Client: An arginine in one of the target's helices stands out at the site my antibody Fv covers. The target is a DUF3892 domain-containing protein from Micrococcales, possibly just one domain of it.

Target: MSELPVYRTRKDQWGNIVALGGDFGVISHPDAILSIQRGIDLYYVPLDGGSGSVVEVATGALGPYLRTNWDGTGRNNLADLPDC

Starting Fv: VH: EVQLQESGPSLVKPSQTLSLTCSVTGDSVTSRMWSWIRKFPGNKLEYMGYIIVFSITGYHPSLKSRISITRDTSKNQYYLQLNSVTTEDTATYYCARKDLDYWGQGTSVTVSS VL: DIVLTQSPATLSVTPGDSVSLSCRASQSLNGAFHWYQQKSHESPRLLIKYDTERASGIPSRFSGSGSGTDFTLSINSVETEDFGMYFCQQFYNFIYTFGGGTKLEIK

The two are predicted to dock like this:
Amino acid sequence: MSELPVYRTRKDQWGNIVALGGDFGVISHPDAILSIQRGIDLYYVPLDGGSGSVVEVATGALGPYLRTNWDGTGRNNLADLPDC
Amino acid sequence: EVQLQESGPSLVKPSQTLSLTCSVTGDSVTSRMWSWIRKFPGNKLEYMGYIIVFSITGYHPSLKSRISITRDTSKNQYYLQLNSVTTEDTATYYCARKDLDYWGQGTSVTVSS
Amino acid sequence: DIVLTQSPATLSVTPGDSVSLSCRASQSLNGAFHWYQQKSHESPRLLIKYDTERASGIPSRFSGSGSGTDFTLSINSVETEDFGMYFCQQFYNFIYTFGGGTKLEIK
Repeated sequence: MSELPVYRTRKDQWGNIVALGGDFGVISHPDAILSIQRGIDLYYVPLDGGSGSVVEVATGALGPYLRTNWDGTGRNNLADLPDC
Repeated sequence: EVQLQESGPSLVKPSQTLSLTCSVTGDSVTSRMWSWIRKFPGNKLEYMGYIIVFSITGYHPSLKSRISITRDTSKNQYYLQLNSVTTEDTATYYCARKDLDYWGQGTSVTVSS
Repeated sequence: DIVLTQSPATLSVTPGDSVSLSCRASQSLNGAFHWYQQKSHESPRLLIKYDTERASGIPSRFSGSGSGTDFTLSINSVETEDFGMYFCQQFYNFIYTFGGGTKLEIK
């Protein structure tokens, strides 16, 4: 199991997360979901001030998706990261 | 070799806060994932939570309102704090490294009036 | 909320017998599954990781099988040191739960 920092995301035209980026390279949304589900890699977003947030797999109407929920609002903060 | 050792009180009164320490040798608490697990009377295990880099934590949902896991890098220790305990929190508490490959001996805690 | 149900609760055997321990998950785990052994007065020990892979130093008489929701730990020719508790564990989405355990005891 590896703990992998995420610094960037790739979004589609609707703002959905389609990939995660970091020093590890780029991983597709489906592959990241599989890795998290299988307990292989843990992804997290480092935040200013020395904190961070875990990337979770959530269940939506269209199936599993990646999100962070560092403010408790249900808003997916992964969309705020710079583009890959 | 990696070793973990739990320490703390063996008896805590209801409504008080349980505080336990895990002392780590042979590895650094600033790397990897460090966990707390407890074993209830009757041999049931519960994973309580973890701490990783940047002090990011993850907690069992049933404990989220009253659990805190922290660390002190200068002492190479990490800590469990469980608030508002009841007799149902009576258990043996273990600290463990990620993937649960190294465990402490466990420390028995009784919550009683 | 993934529930692991272990059966039987107790299994009484004579050394040399072969046995199977069952663990059922309330949903598919997609490979996020381990087996542990805990002997009296010891901490748990990892036996089988990722459904079927023996952990380092585990004797070949231990094997894991199954996938999805139904998992089996098999012990060929039980030895006296094998008596104790056996726990299944899931960690799907890095959320960890344990089964209730099976006690393997001498008949």

Consultant: That is Arg38, numbering sequentially along each chain. The light-chain loops gather around it and Gln37, while the heavy-chain loops cover the target's Met1, Glu3, Leu42 and Tyr44. Every structure here, and every gain or loss in binding, is a computational estimate rather than a measurement.

Client: Should I expect heavy-chain I52L and F54Y with light-chain N30T to leave binding intact, or change it?

Consultant: Change it, for the better, in the prediction. Phe54 touched the target's Tyr44 and Gly50; tyrosine also reaches Pro46, Ser51 and Gly52, where its hydroxyl may suit the small, exposed residues. Leu52 keeps target Leu42 but loses Glu3. Thr30 retains the backbone hydrogen bond to Arg38, adds a bond to Gln37 and touches Leu34. The three share the credit, and this becomes the working design.

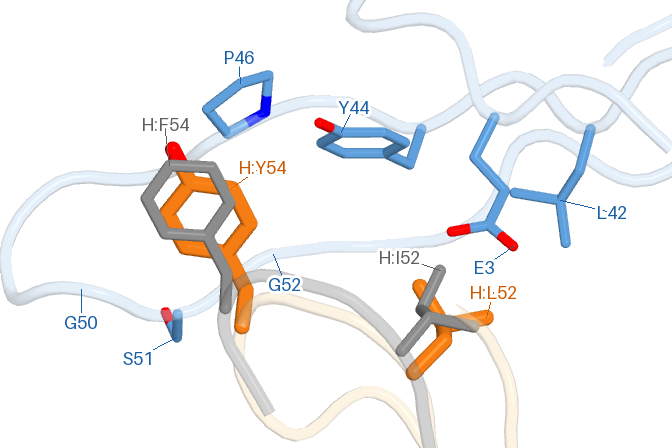
Heavy-chain F54Y and I52L near target Glu3, Leu42, Tyr44, Pro46 and Gly50 to Gly52, with old side chains gray, new ones orange and target residues blue. These views use one predicted model apiece and draw its polar contacts as dashes; the text follows the consensus of the predictions, so the two can differ.

Client: Is the design with heavy-chain M33Y and light-chain Y96H worth pursuing?

Consultant: No, it is predicted to bind worse. Tyr33 rests against target Met1 and Leu42 but gives up Met33's backbone hydrogen bond to Glu3, while His96 loses Tyr96's faint touch on Met1. The added packing perhaps cannot repay the lost bond.

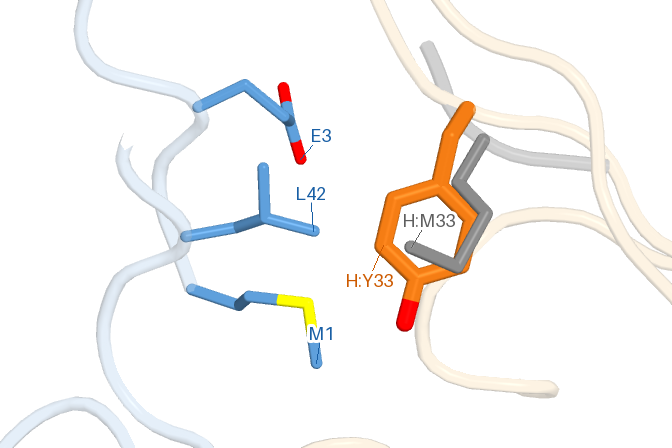
Heavy-chain M33Y with target Met1, Glu3 and Leu42.

Client: Is a design with heavy-chain S55D and D99G plus light-chain F91S going to bind worse?

Consultant: Yes, far worse by prediction, with no reliable placement on the target. Ser55 had no stable contact, but Asp99 bonded to the target's Met1 backbone, and Phe91 lay against Met1 and Gln37 to Gly39. Glycine and serine probably leave those jobs undone.

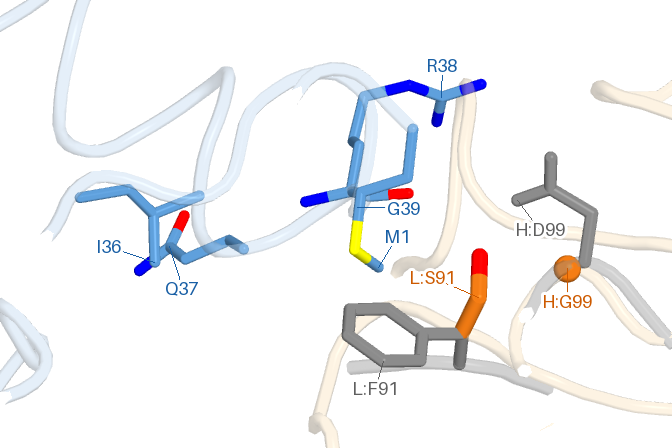
Light-chain F91S and heavy-chain D99G overlaid on the working design's pose, with target Met1 and Ile36 to Gly39.

Client: Would light-chain T30D and N93D alter binding?

Consultant: Yes, modelled binding drops sharply and the docking becomes uncertain. Thr30 bonded to target Gln37 and Arg38. Asn93 paired backbones with Gln37 and bonded to the Val57 backbone. Aspartate's side chain cannot donate a hydrogen bond, which may matter despite the attractive arginine nearby.

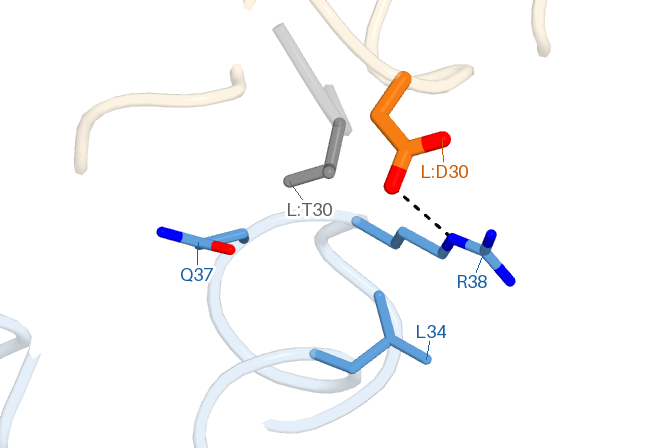
Light-chain T30D with target Leu34, Gln37 and Arg38.

Client: Does light-chain Y92W with N93D merit pursuing?

Consultant: No, expect much weaker binding, with no trustworthy pose. Tryptophan lacks the hydroxyl of Tyr92, which hydrogen-bonded to target Gln37. N93D recurs too, though again not alone.

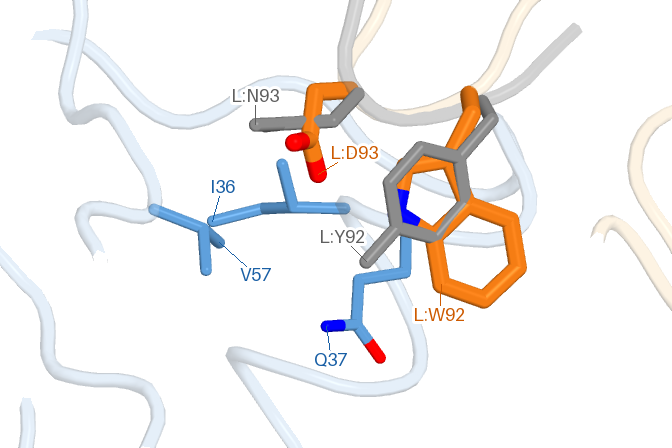
Light-chain N93D and Y92W with target Ile36, Gln37 and Val57.

Client: Will light-chain Y50I and N93V weaken binding?

Consultant: Yes, greatly, in the model, which finds no convincing arrangement. Tyr50 bonded to the target's Gly39 backbone and leaned on Ile40. Both replacements are branched hydrocarbons, unable to offer side-chain hydrogen bonds to the target's backbone.

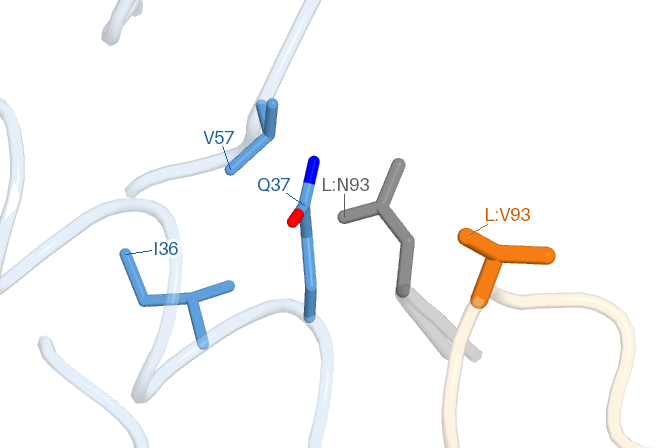
Light-chain N93V overlaid on the working design's pose, with target Ile36, Gln37 and Val57.

Client: Should heavy-chain Y54H with light-chain T30S and Y92W preserve binding, or shift it?

Consultant: Shift it, far downward, by prediction. The smaller His54 keeps only target Tyr44 and Ser51. Ser30 merely grazes Arg38, losing threonine's bonds, and Trp92 touches Gln37 without bonding to it. Both chains appear to loosen their hold.

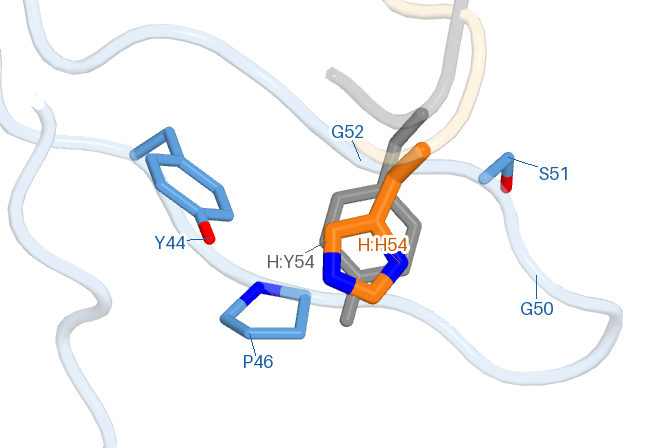
Heavy-chain Y54H with target Tyr44, Pro46 and Gly50 to Gly52.

Client: Is the light-chain Y50F, F91L and N93S design worth following up?

Consultant: No, computed binding is far poorer, and no pose is dependable. Phe50 lacks the hydroxyl for bonding to target Gly39, Leu91 removes a broad ring from beside Arg38, and Ser93 may be too short to reach Val57.

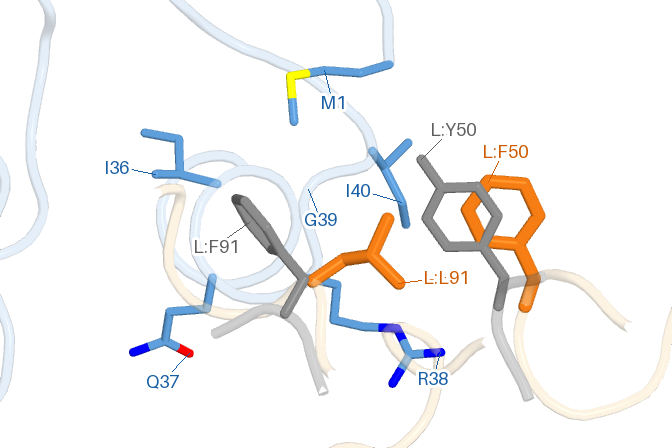
Light-chain Y50F and F91L overlaid on the working design's pose, with target Met1 and Ile36 to Ile40.

Client: Will heavy-chain Y54H and K98I with light-chain Y96V bind worse?

Consultant: Yes, much worse, the prediction says, leaving the placement unresolved. Besides shrinking the ring at 54, this removes Lys98, which bonded to the target's Met1 backbone. Tyr96 only brushed Met1, so contacts say little about its part.

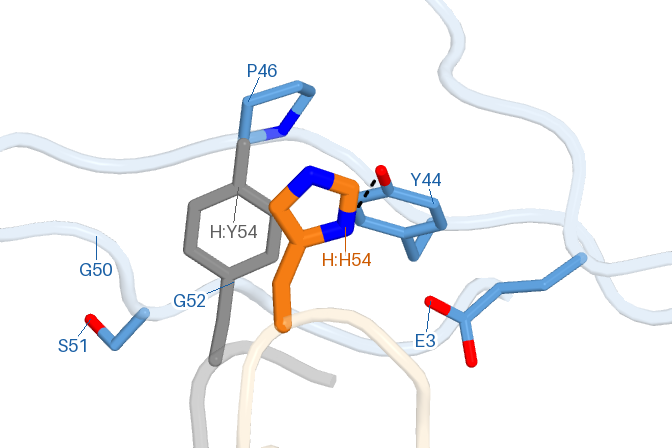
Heavy-chain Y54H with target Glu3, Tyr44, Pro46 and Gly50 to Gly52.

Client: Do heavy-chain Y54E and D99S with light-chain Y92Q leave binding intact?

Consultant: No, expected binding falls steeply, without a credible pose. Flexible polar side chains replace the rings that lay on target Tyr44 and Gln37, probably covering them less well. Serine may also miss Asp99's bond to Met1.

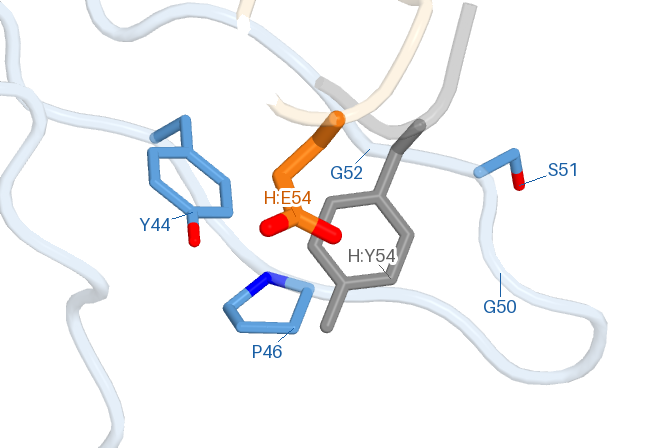
Heavy-chain Y54E with target Tyr44, Pro46 and Gly50 to Gly52.

Client: Should I pursue heavy-chain L52I and Y54W with light-chain N93G?

Consultant: No, that is modelled to bind far worse. Ile52 still meets target Leu42, but Trp54, though larger, loses Pro46 and Gly52. Gly93 keeps the backbone pairing with Gln37 yet loses the packing there and the Val57 bond, suggesting that asparagine's side chain contributes.

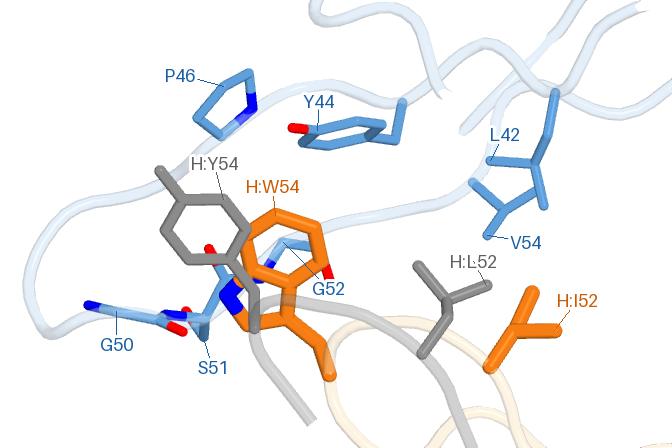
Heavy-chain Y54W and L52I with target Leu42, Tyr44, Pro46, Gly50 to Gly52 and Val54.

Client: Are heavy-chain R32I and light-chain A32I and F91L going to hurt binding?

Consultant: Yes, heavily, by prediction, and the docking is unreliable. Heavy-chain Arg32 hardly reached target Glu3. Light-chain Ala32 sat against Arg38, where isoleucine may be too bulky, and Phe91's ring is gone as well.

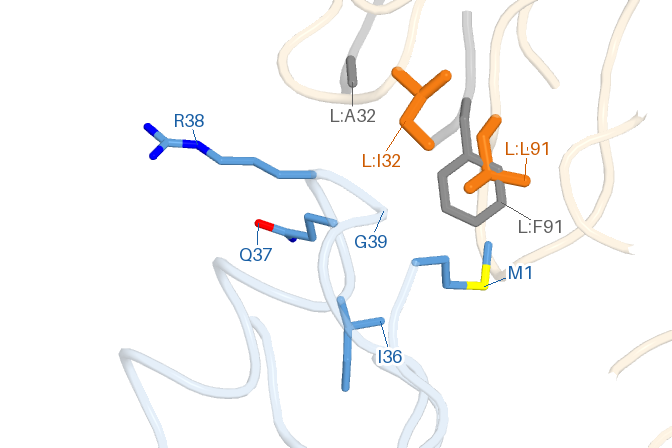
Light-chain F91L and A32I with target Met1 and Ile36 to Gly39.

Client: Would light-chain F91L and F94N change binding?

Consultant: Yes, for the worse, as computed. Leu91 retains only target Gly39, losing Met1, Gln37 and Arg38. Phe94 nestled against Ile36, Leu42 and Val54, a greasy patch that the small, polar asparagine only skims.

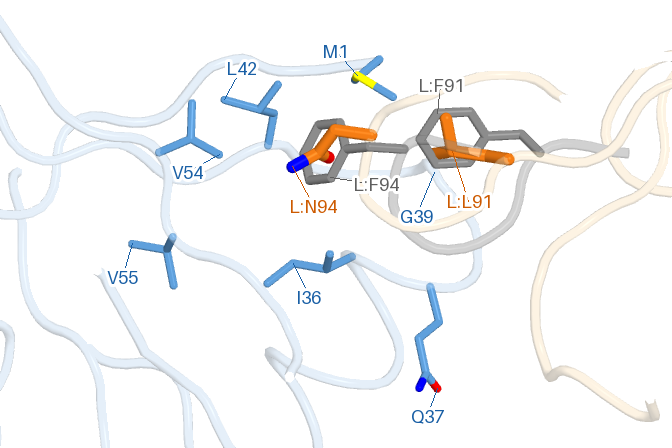
Light-chain F91L and F94N with target Met1, Ile36, Gln37, Gly39, Leu42, Val54 and Val55.

Client: Is light-chain G31R with D51K worth taking further?

Consultant: No, predicted binding is far weaker, with no settled pose. Gly31's backbone bonded to target Arg38, and Asp51 formed a salt bridge with it. Two positive side chains there would likely repel that arginine.

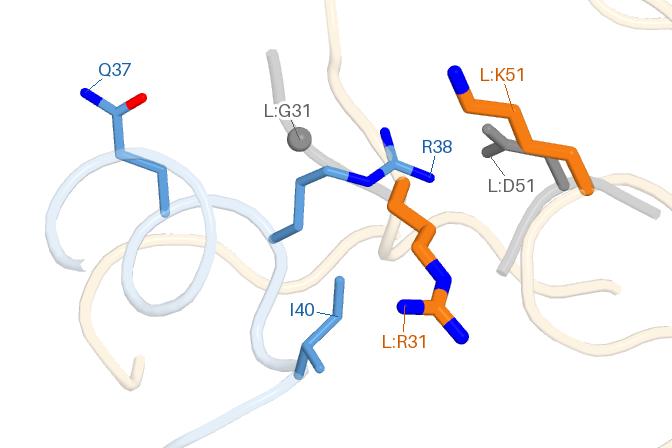
Light-chain G31R and D51K overlaid on the working design's pose, with target Gln37, Arg38 and Ile40.

Client: Is heavy-chain M33R with light-chain A32S going to bind worse?

Consultant: No, better, in the prediction. Arg33 keeps the backbone bond to target Glu3, adds a salt bridge to it and lies against Met1. Ser32 stays small enough to sit against Arg38 while gaining a bond to its backbone, although Thr30 loses its own bond to Arg38. Either mutation or both could explain the gain, and both enter the working design.

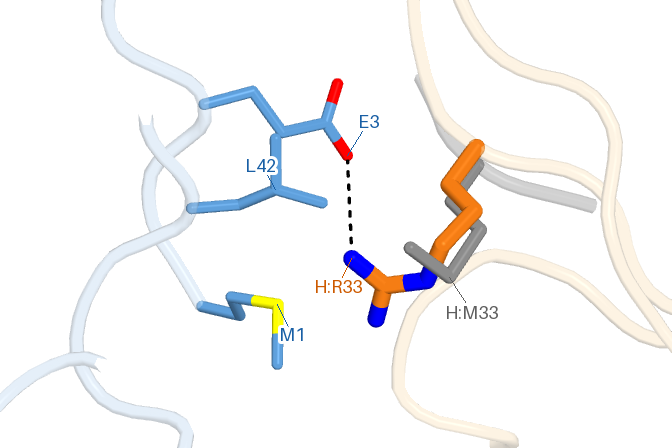
Heavy-chain M33R with target Met1, Glu3 and Leu42.

Client: Which design comes out best?

Consultant: That last one, with a confidently modelled interface and far better predicted binding than the start. It carries heavy-chain M33R, I52L and F54Y, and light-chain N30T and A32S.

Final Fv: VH: EVQLQESGPSLVKPSQTLSLTCSVTGDSVTSRRWSWIRKFPGNKLEYMGYILVYSITGYHPSLKSRISITRDTSKNQYYLQLNSVTTEDTATYYCARKDLDYWGQGTSVTVSS VL: DIVLTQSPATLSVTPGDSVSLSCRASQSLTGSFHWYQQKSHESPRLLIKYDTERASGIPSRFSGSGSGTDFTLSINSVETEDFGMYFCQQFYNFIYTFGGGTKLEIK

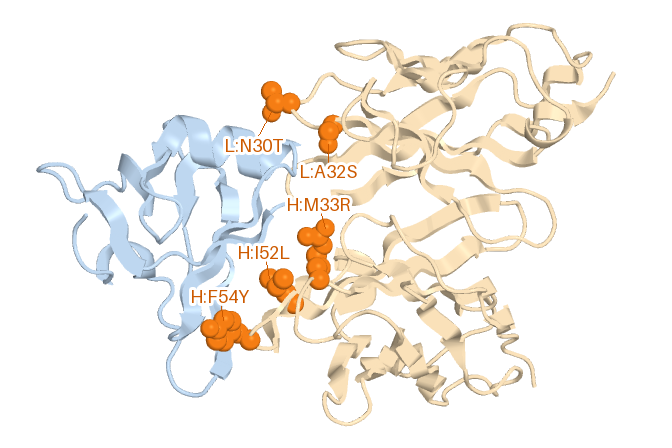
The final complex, target pale blue and binder pale orange, with side chains changed from the start as orange spheres.

Client: So what does this target want from a binder?

Consultant: The mutations came in groups, so single-position preferences are inferences. Around target Gln37 to Gly39, the predictions favor light-chain hydrogen bonding from Thr30, Gly31, Ser32, Tyr50, Tyr92 and Asn93, with acidic Asp51 facing Arg38. They favor light-chain phenylalanines at 91, over that same stretch, and at 94, against Ile36 and Leu42.

On the heavy-chain side, they favor Arg33 opposite Glu3, Asp99 at the Met1 backbone, an aliphatic residue at 52 on Leu42, and Tyr54 spanning Tyr44 to Gly52. They disfavor positive charge or crowding beside Arg38, shrinking the contacting rings, swapping those tyrosines for tryptophan, and replacing light-chain Asn93.